The starting design was a 70-residue, three-helix minibinder set against a largely helical face of a bacterial anti-sigma factor antagonist.

Target: MEIQEKKINDIVVLRLSGRIDAFTSEKLEEEINSIMNTGQTKFIVNFEDVNYISSSGLRVFLGAYKTLLQNKGVLRFSAMPDPVLKIFALAGFDKIFGIYPTDQKAIEDFEEPAPHRRTG

Starting design: QLSDEAIDDYFDALDELIEQYLNGGGFDAKDLKEFKKAFAELMSEIYDEDEAEEIAEALEEVLEEFAKEQ

Structure prediction before any mutation:
Amino acid sequence: MEIQEKKINDIVVLRLSGRIDAFTSEKLEEEINSIMNTGQTKFIVNFEDVNYISSSGLRVFLGAYKTLLQNKGVLRFSAMPDPVLKIFALAGFDKIFGIYPTDQKAIEDFEEPAPHRRTG
Amino acid sequence: QLSDEAIDDYFDALDELIEQYLNGGGFDAKDLKEFKKAFAELMSEIYDEDEAEEIAEALEEVLEEFAKEQ
């Protein structure tokens, strides 16, 4: 599994490739935690070249989300292939996270917040 | 905020459903009920009570669609 990081303004874009399973999830978790520890709060995870995700991978993302909630951060996903999207849907993750067809669409939504945002 | 206990309970229930989904046999009714409950409890730690109920109801519709595809 490969992780490519880039930053667009204050948004971190992580491009993942390969399989996200029990073995590779540890590297993913370490990388995300390292970036969050620098104070970054806006994340897009690109799934274009991801062909498999296990519950271990889902747990990494839910754990990251827990941390981001404490810092008013946001976690979004992009370019998700259908087989992975079905696992996200079964898990209820599509009810929690924004899933976008492209990085650009996910970026645009940061600039133009949804009018029906949760008040709190 | 998300508690470790709520996250653990959610993934314990989810693991059962993912295995059943990948095996193609449809969902066991008890396991489905336990997952819906665990998901609702997890959402109630993130969202207001009303929003958590709406999200849990939306998940129920998704799970029913998966069951029909079996």

The binder's first helix laid Ile7, Tyr10 and Phe11 over target Leu62, while its Asp4 and Asp8 formed salt bridges with target Lys66 and Arg59. The other two helices covered the target's stretch from Lys86 to Ile96. All structures and binding effects here were computed by structure prediction, and none was measured. Residues belong to the binder unless assigned to the target.

With I46Q installed, the design was predicted to be an inferior binder. Ile46, in the second helix, had grazed target Tyr65 and Leu69. Glutamine packed against the latter, and Phe39 and Leu59 gained contacts, but Val62 lost target Ala89. A polar amide may have suited these nonpolar surroundings poorly.

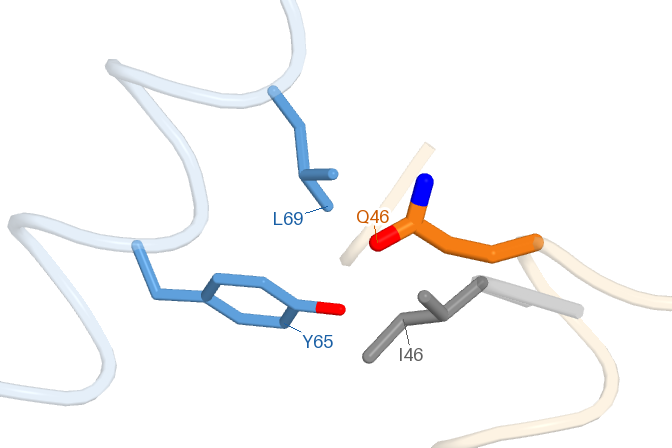
I46Q beside target Tyr65 and Leu69, with the old side chain gray, the new one orange and target residues blue. These views use one predicted model apiece and draw its polar contacts as dashes; only those that persist from model to model count as bonds in the text.

The Y10I variant was expected to associate far less readily than the current lead, still the starting design. Tyr10 had packed against target Leu62 and Phe93 and hydrogen-bonded to the backbone of target Ala91. With isoleucine, the binder could not be placed reliably, plausibly because the shorter, branched side chain offered neither ring nor hydroxyl.

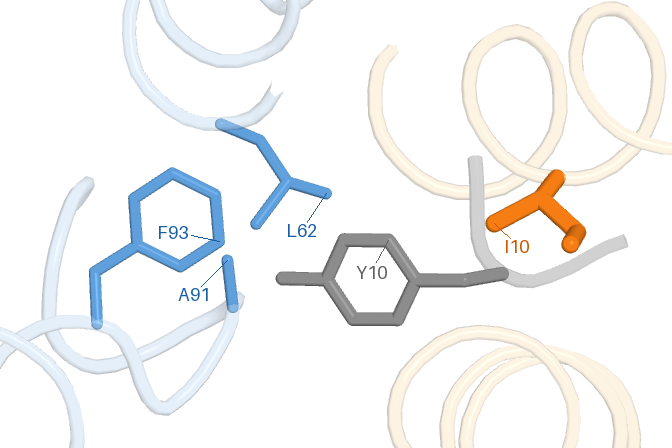
Y10I with target Leu62, Ala91 and Phe93.

In predicted binding, L17R was a large step backward. Leu17, in the first helix, had only brushed target Leu90, and arginine found no lasting partner, although Leu59 gained packing against target Gly92. So small a lost contact hardly explained the result; a charge may have disturbed the binder's own hydrophobic packing.

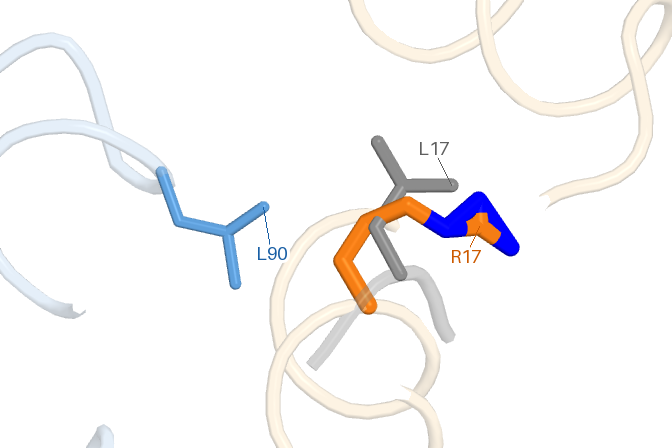
L17R with target Leu90.

When D15R+I55M+L59R was modeled, the complex was greatly destabilized, and no dependable arrangement emerged. Asp15 had hydrogen-bonded to target Ser55, Ile55 had rested against target Lys95, and Leu59 had lain loosely beside the target's turn at Gly92. Two bulky, charged arginines may have been hard to accommodate, but no single replacement could be blamed.

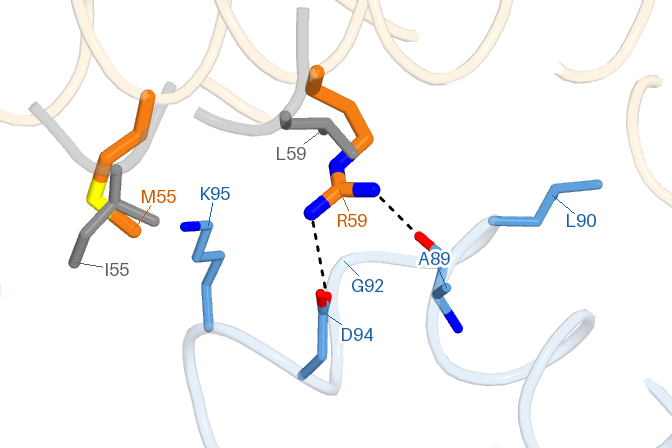
L59R and I55M with target Ala89, Leu90, Gly92, Asp94 and Lys95.

With F35Y in place, the design was computed to be a superior binder and became the current lead. Phe35, in the second helix, had packed against target Ala91. Tyrosine hydrogen-bonded to the backbone of target Leu90 and Ala91, and Leu14 gained packing against that same leucine. The added hydroxyl probably satisfied backbone groups that a bare ring could not.

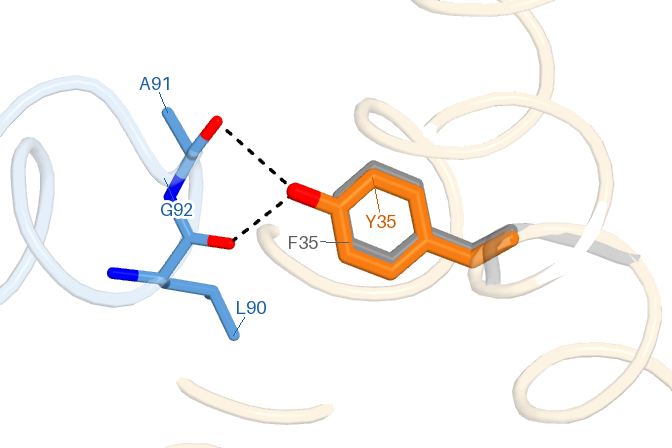
F35Y with target Leu90, Ala91 and Gly92.

The L42I variant was predicted to bind less readily than the current lead. Leu42, in the second helix, had lightly touched target Leu62, whereas isoleucine kept no consistent contact. Branching closer to the backbone may have cost both reach and helical stability.

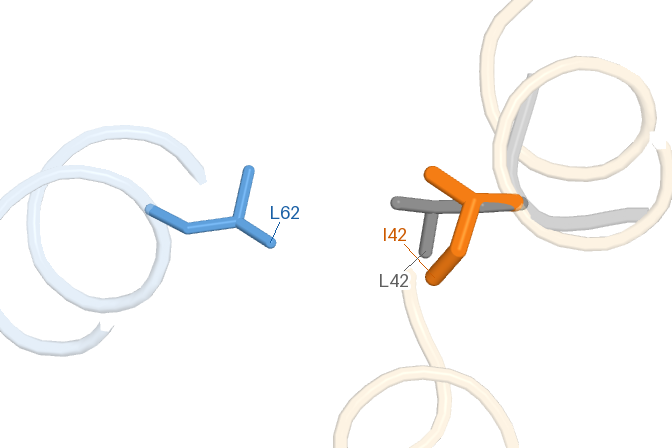
L42I with target Leu62.

For computed binding, Y10P+L17M+M43E was a major setback, leaving the binder's position uncertain. The replacements removed Tyr10's ring and hydrogen bond, altered Leu17 near target Leu90, and put a charge where Met43 had packed against target Ile96. Proline within a helix was an obvious suspect, though it was not tested alone.

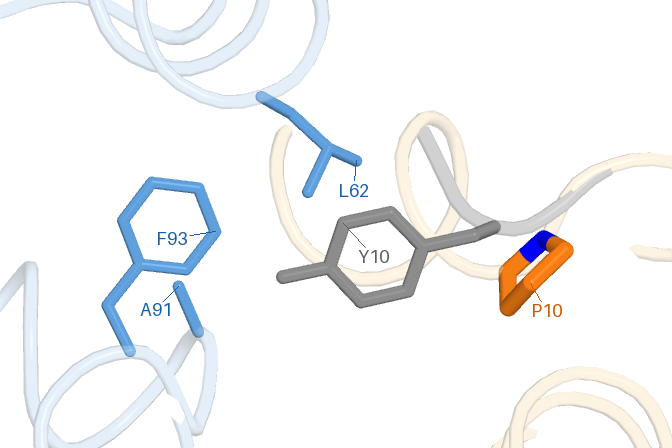
Y10P laid onto the earlier design's pose, with target Leu62, Ala91 and Phe93.

Modeling Y10F gave a less stable complex. Phenylalanine packed against target Ala91 and Phe93, but lost tyrosine's backbone hydrogen bond and its contact with target Leu62. Together with the heavier penalty for isoleucine, this suggested that both ring and hydroxyl contributed.

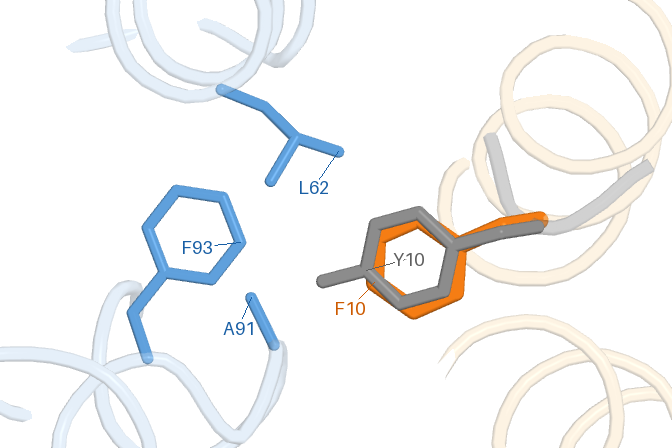
Y10F with target Leu62, Ala91 and Phe93.

Carrying D15S+I55L+L63M, the design was predicted to be a far poorer binder. Ser15 merely grazed target Ser55, where aspartate had made a hydrogen bond. In the third helix, Leu55 preserved the packing against target Lys95, and Met63 settled onto target Leu90 while Leu14 lost its hold there. Either the missing bond or the rearranged packing could have been responsible.

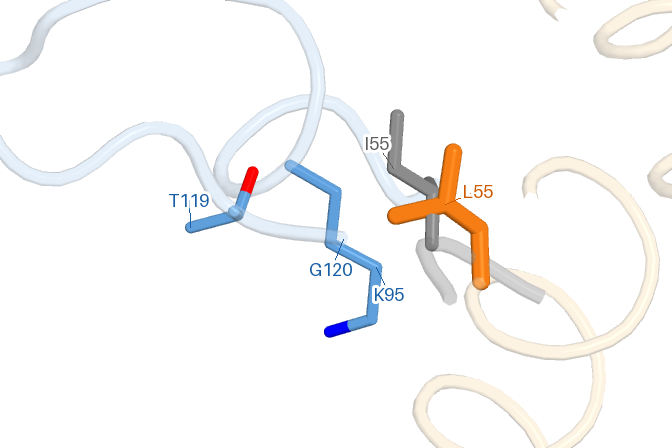
I55L with target Lys95, Thr119 and Gly120.

The L59H variant was expected to associate more readily and became the current lead, retaining F35Y. Leu59, in the third helix, had only skimmed the target around Gly92. Histidine packed against target Leu90 and Gly92 and hydrogen-bonded to the former's backbone, while Ala58 lost contact with target Lys95. A better fit against the turn may have accounted for the gain.

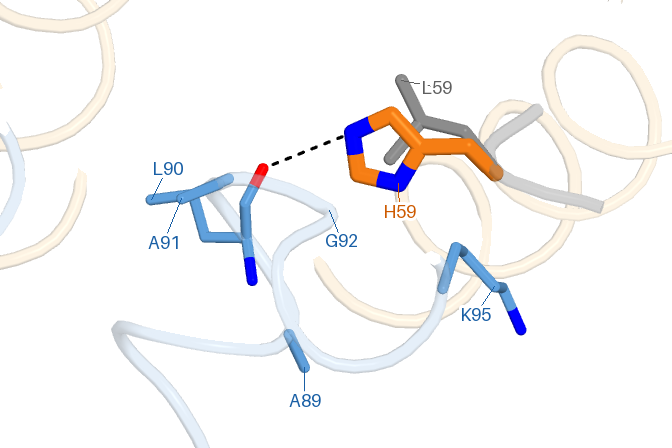
L59H with target Ala89, Leu90, Ala91, Gly92 and Lys95.

In predicted binding, D50E was neither a gain nor a loss and was not kept. Neither acid, early in the third helix, engaged the target consistently. Ala58 regained its contact with target Lys95 without evident benefit.

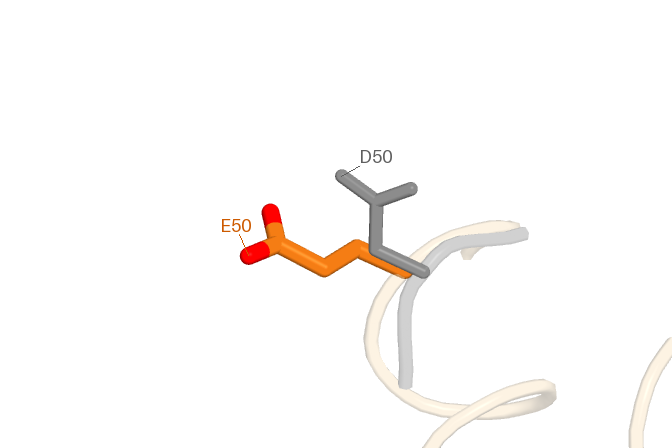
D50E, with no target residue close enough to be drawn.

When E54H was modeled, the stability of the complex was essentially unaffected, and Glu54 stayed. This third-helix position had no persistent target partner with either side chain, which probably explained its tolerance of the lost charge.

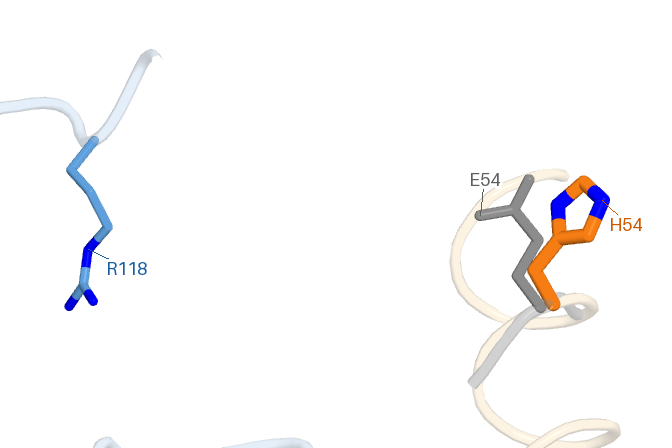
E54H with target Arg118.

With Y47F installed, the design was computed to be an equivalent binder, and the current lead stood. Tyr47, in the loop after the second helix, had made only glancing contacts, and phenylalanine retained those with target Lys95 and Ile96. The hydroxyl appeared dispensable here.

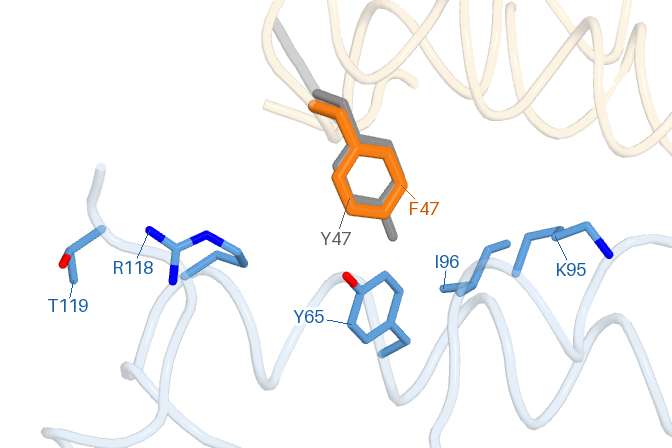
Y47F with target Tyr65, Lys95, Ile96, Arg118 and Thr119.

The H59M variant was predicted to associate about as readily as the current lead, which kept histidine. Methionine gave up the hydrogen bond to target Leu90 and touched the turn only lightly. Elsewhere, Leu2 gained target Tyr65 and Val62 lost target Ala89. Histidine's bond therefore seemed inessential, and the contacts did not fully explain its advantage over leucine.

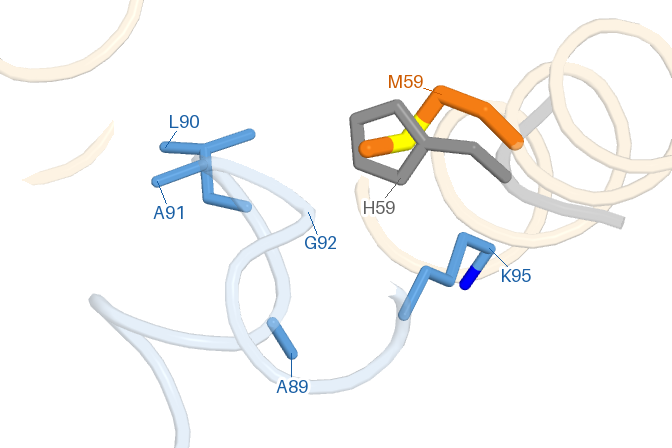
H59M with target Ala89, Leu90, Ala91, Gly92 and Lys95.

In terms of modeled binding, L14F+I18L+G25K was an improvement, and all three replacements entered the current lead. In the first helix, Phe14 kept leucine's contacts with target Leu90 and Ala91 and also reached target Ser55 and Leu58. Leu18 packed against target Ile87, which isoleucine had only brushed, while Lys25 in the loop stayed unengaged, as glycine had. Leu42 gained target Leu62 as Tyr10 traded that contact for packing against target Ala91. Fuller filling of the space between the target's helices was a plausible cause, although no replacement was isolated.

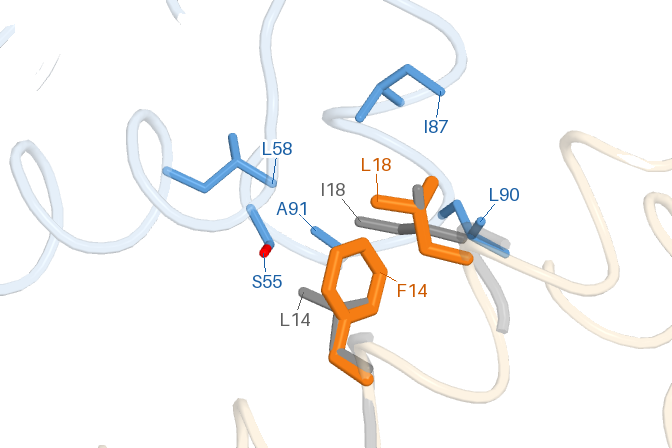
L14F and I18L with target Ser55, Leu58, Ile87, Leu90 and Ala91.

Modeling E61K left the complex about as stable as before, and the replacement was not retained. Neither side chain at this third-helix position held onto the target. Nearby, His59 exchanged packing against target Leu90 for a hydrogen bond to the backbone of target Gly92.

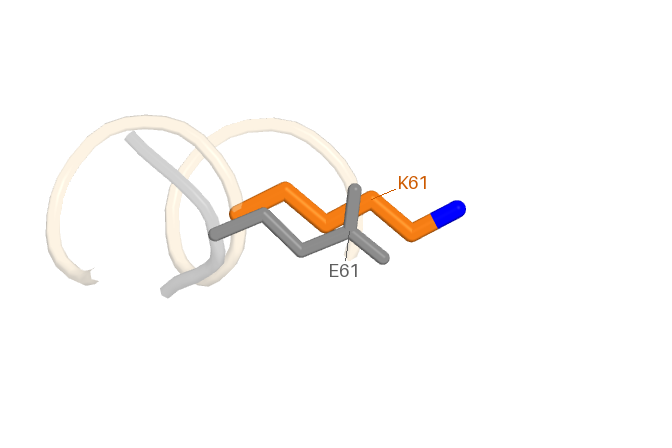
E61K, with no target residue near enough to appear.

With G26K+Y35F+Y47F in place, the design was predicted to be a comparable binder, so the current lead was unchanged. Loop position 26 remained unengaged. Phe35 packed against target Ala91 in place of tyrosine's backbone bonds, and Phe47 lost a bond that Tyr47 had by then formed with the backbone of target Lys95. Given the earlier gain from F35Y, this was surprising. A new bond from His59 to target Gly92 may have compensated, or the hydroxyl may have mattered less in the remodeled interface.

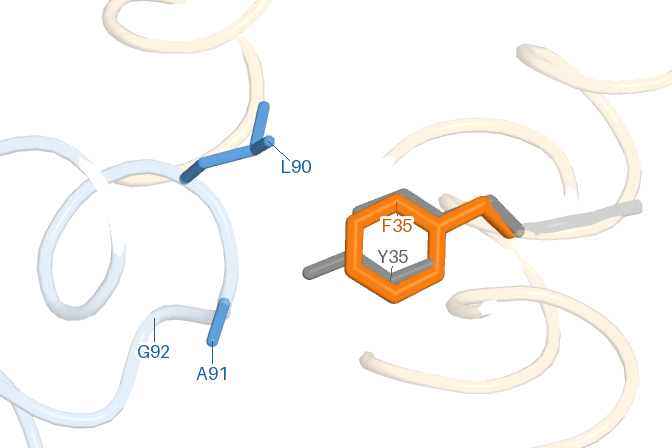
Y35F with target Leu90, Ala91 and Gly92.

The E5K variant was expected to bind about as readily as the current lead and was not adopted. Unlike the neighboring Asp4, this first-helix position had no regular target partner before or after, so reversing its charge probably mattered little.

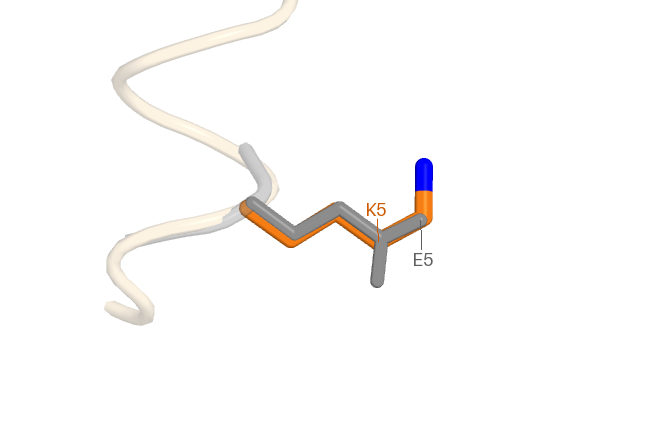
E5K, with no target residue within drawing distance.

In predicted binding, D15L+Y35K+I55V was a large step backward, with no trustworthy placement of the binder. The replacements removed Asp15's bond to target Ser55, substituted a flexible charge for the ring beside target Leu90 and Ala91, and shortened the side chain against target Lys95. Their individual effects could not be separated.

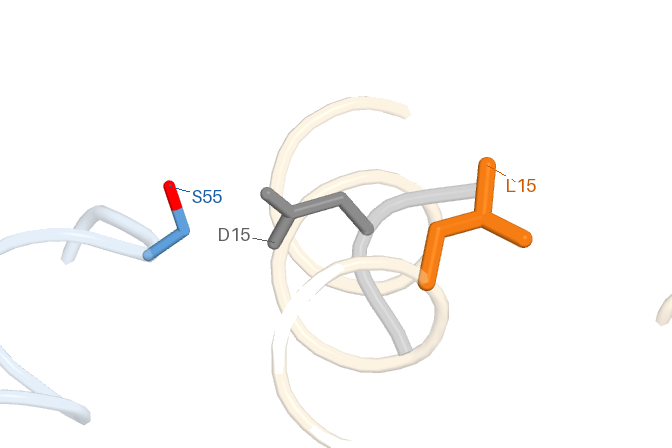
D15L with target Ser55.

The best design overall carried L14F+I18L+G25K+F35Y+L59H. It was predicted to bind far better than the starting design, with a confidently modeled interface.

Final design: QLSDEAIDDYFDAFDELLEQYLNGKGFDAKDLKEYKKAFAELMSEIYDEDEAEEIAEAHEEVLEEFAKEQ

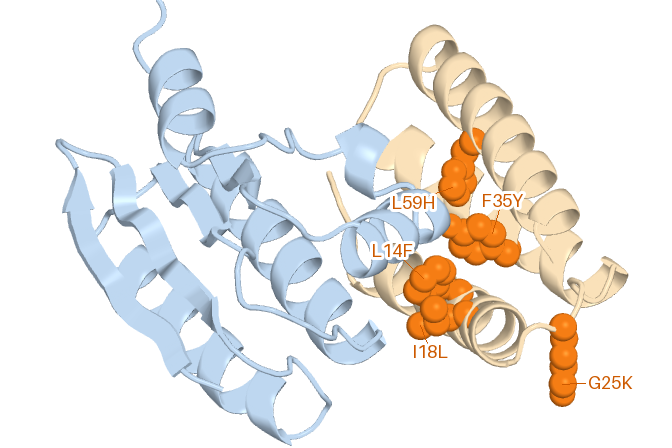
The final complex, with the target pale blue, the binder pale orange and side chains that differ from the start as orange spheres.

The predictions favored a binder that covered the target's hydrophobic patch of Leu58, Leu62, Ile87, Leu90, Ala91 and Phe93 while offering hydrogen bonds to the backbone of target Leu90 and Ala91. Tyrosine at position 10 was the clearest preference. Phe11, Tyr21 and Phe66 supplied further aromatic packing, and Phe14 and Leu18 were favored as part of a group with Lys25. Position 35 suited an aromatic ring, with tyrosine's advantage apparently depending on context, and position 59 did comparably well with histidine or methionine. Leu42 and Ile46 were preferable to the replacements tried. At the rim, Asp4, Asp8 and Glu69 paired with target Lys66, Arg59 and Lys86, though those bridges went untested.

The predictions argued against arginine at position 17 and, less directly, against proline in the first helix or new charges at 35, 43 and 59. They also favored keeping Asp15 opposite target Ser55, since every variant lacking it fared far worse, albeit always alongside other replacements. Changes at positions 5, 50, 54 and 61, which did not engage the target, were tolerated but brought no predicted gain.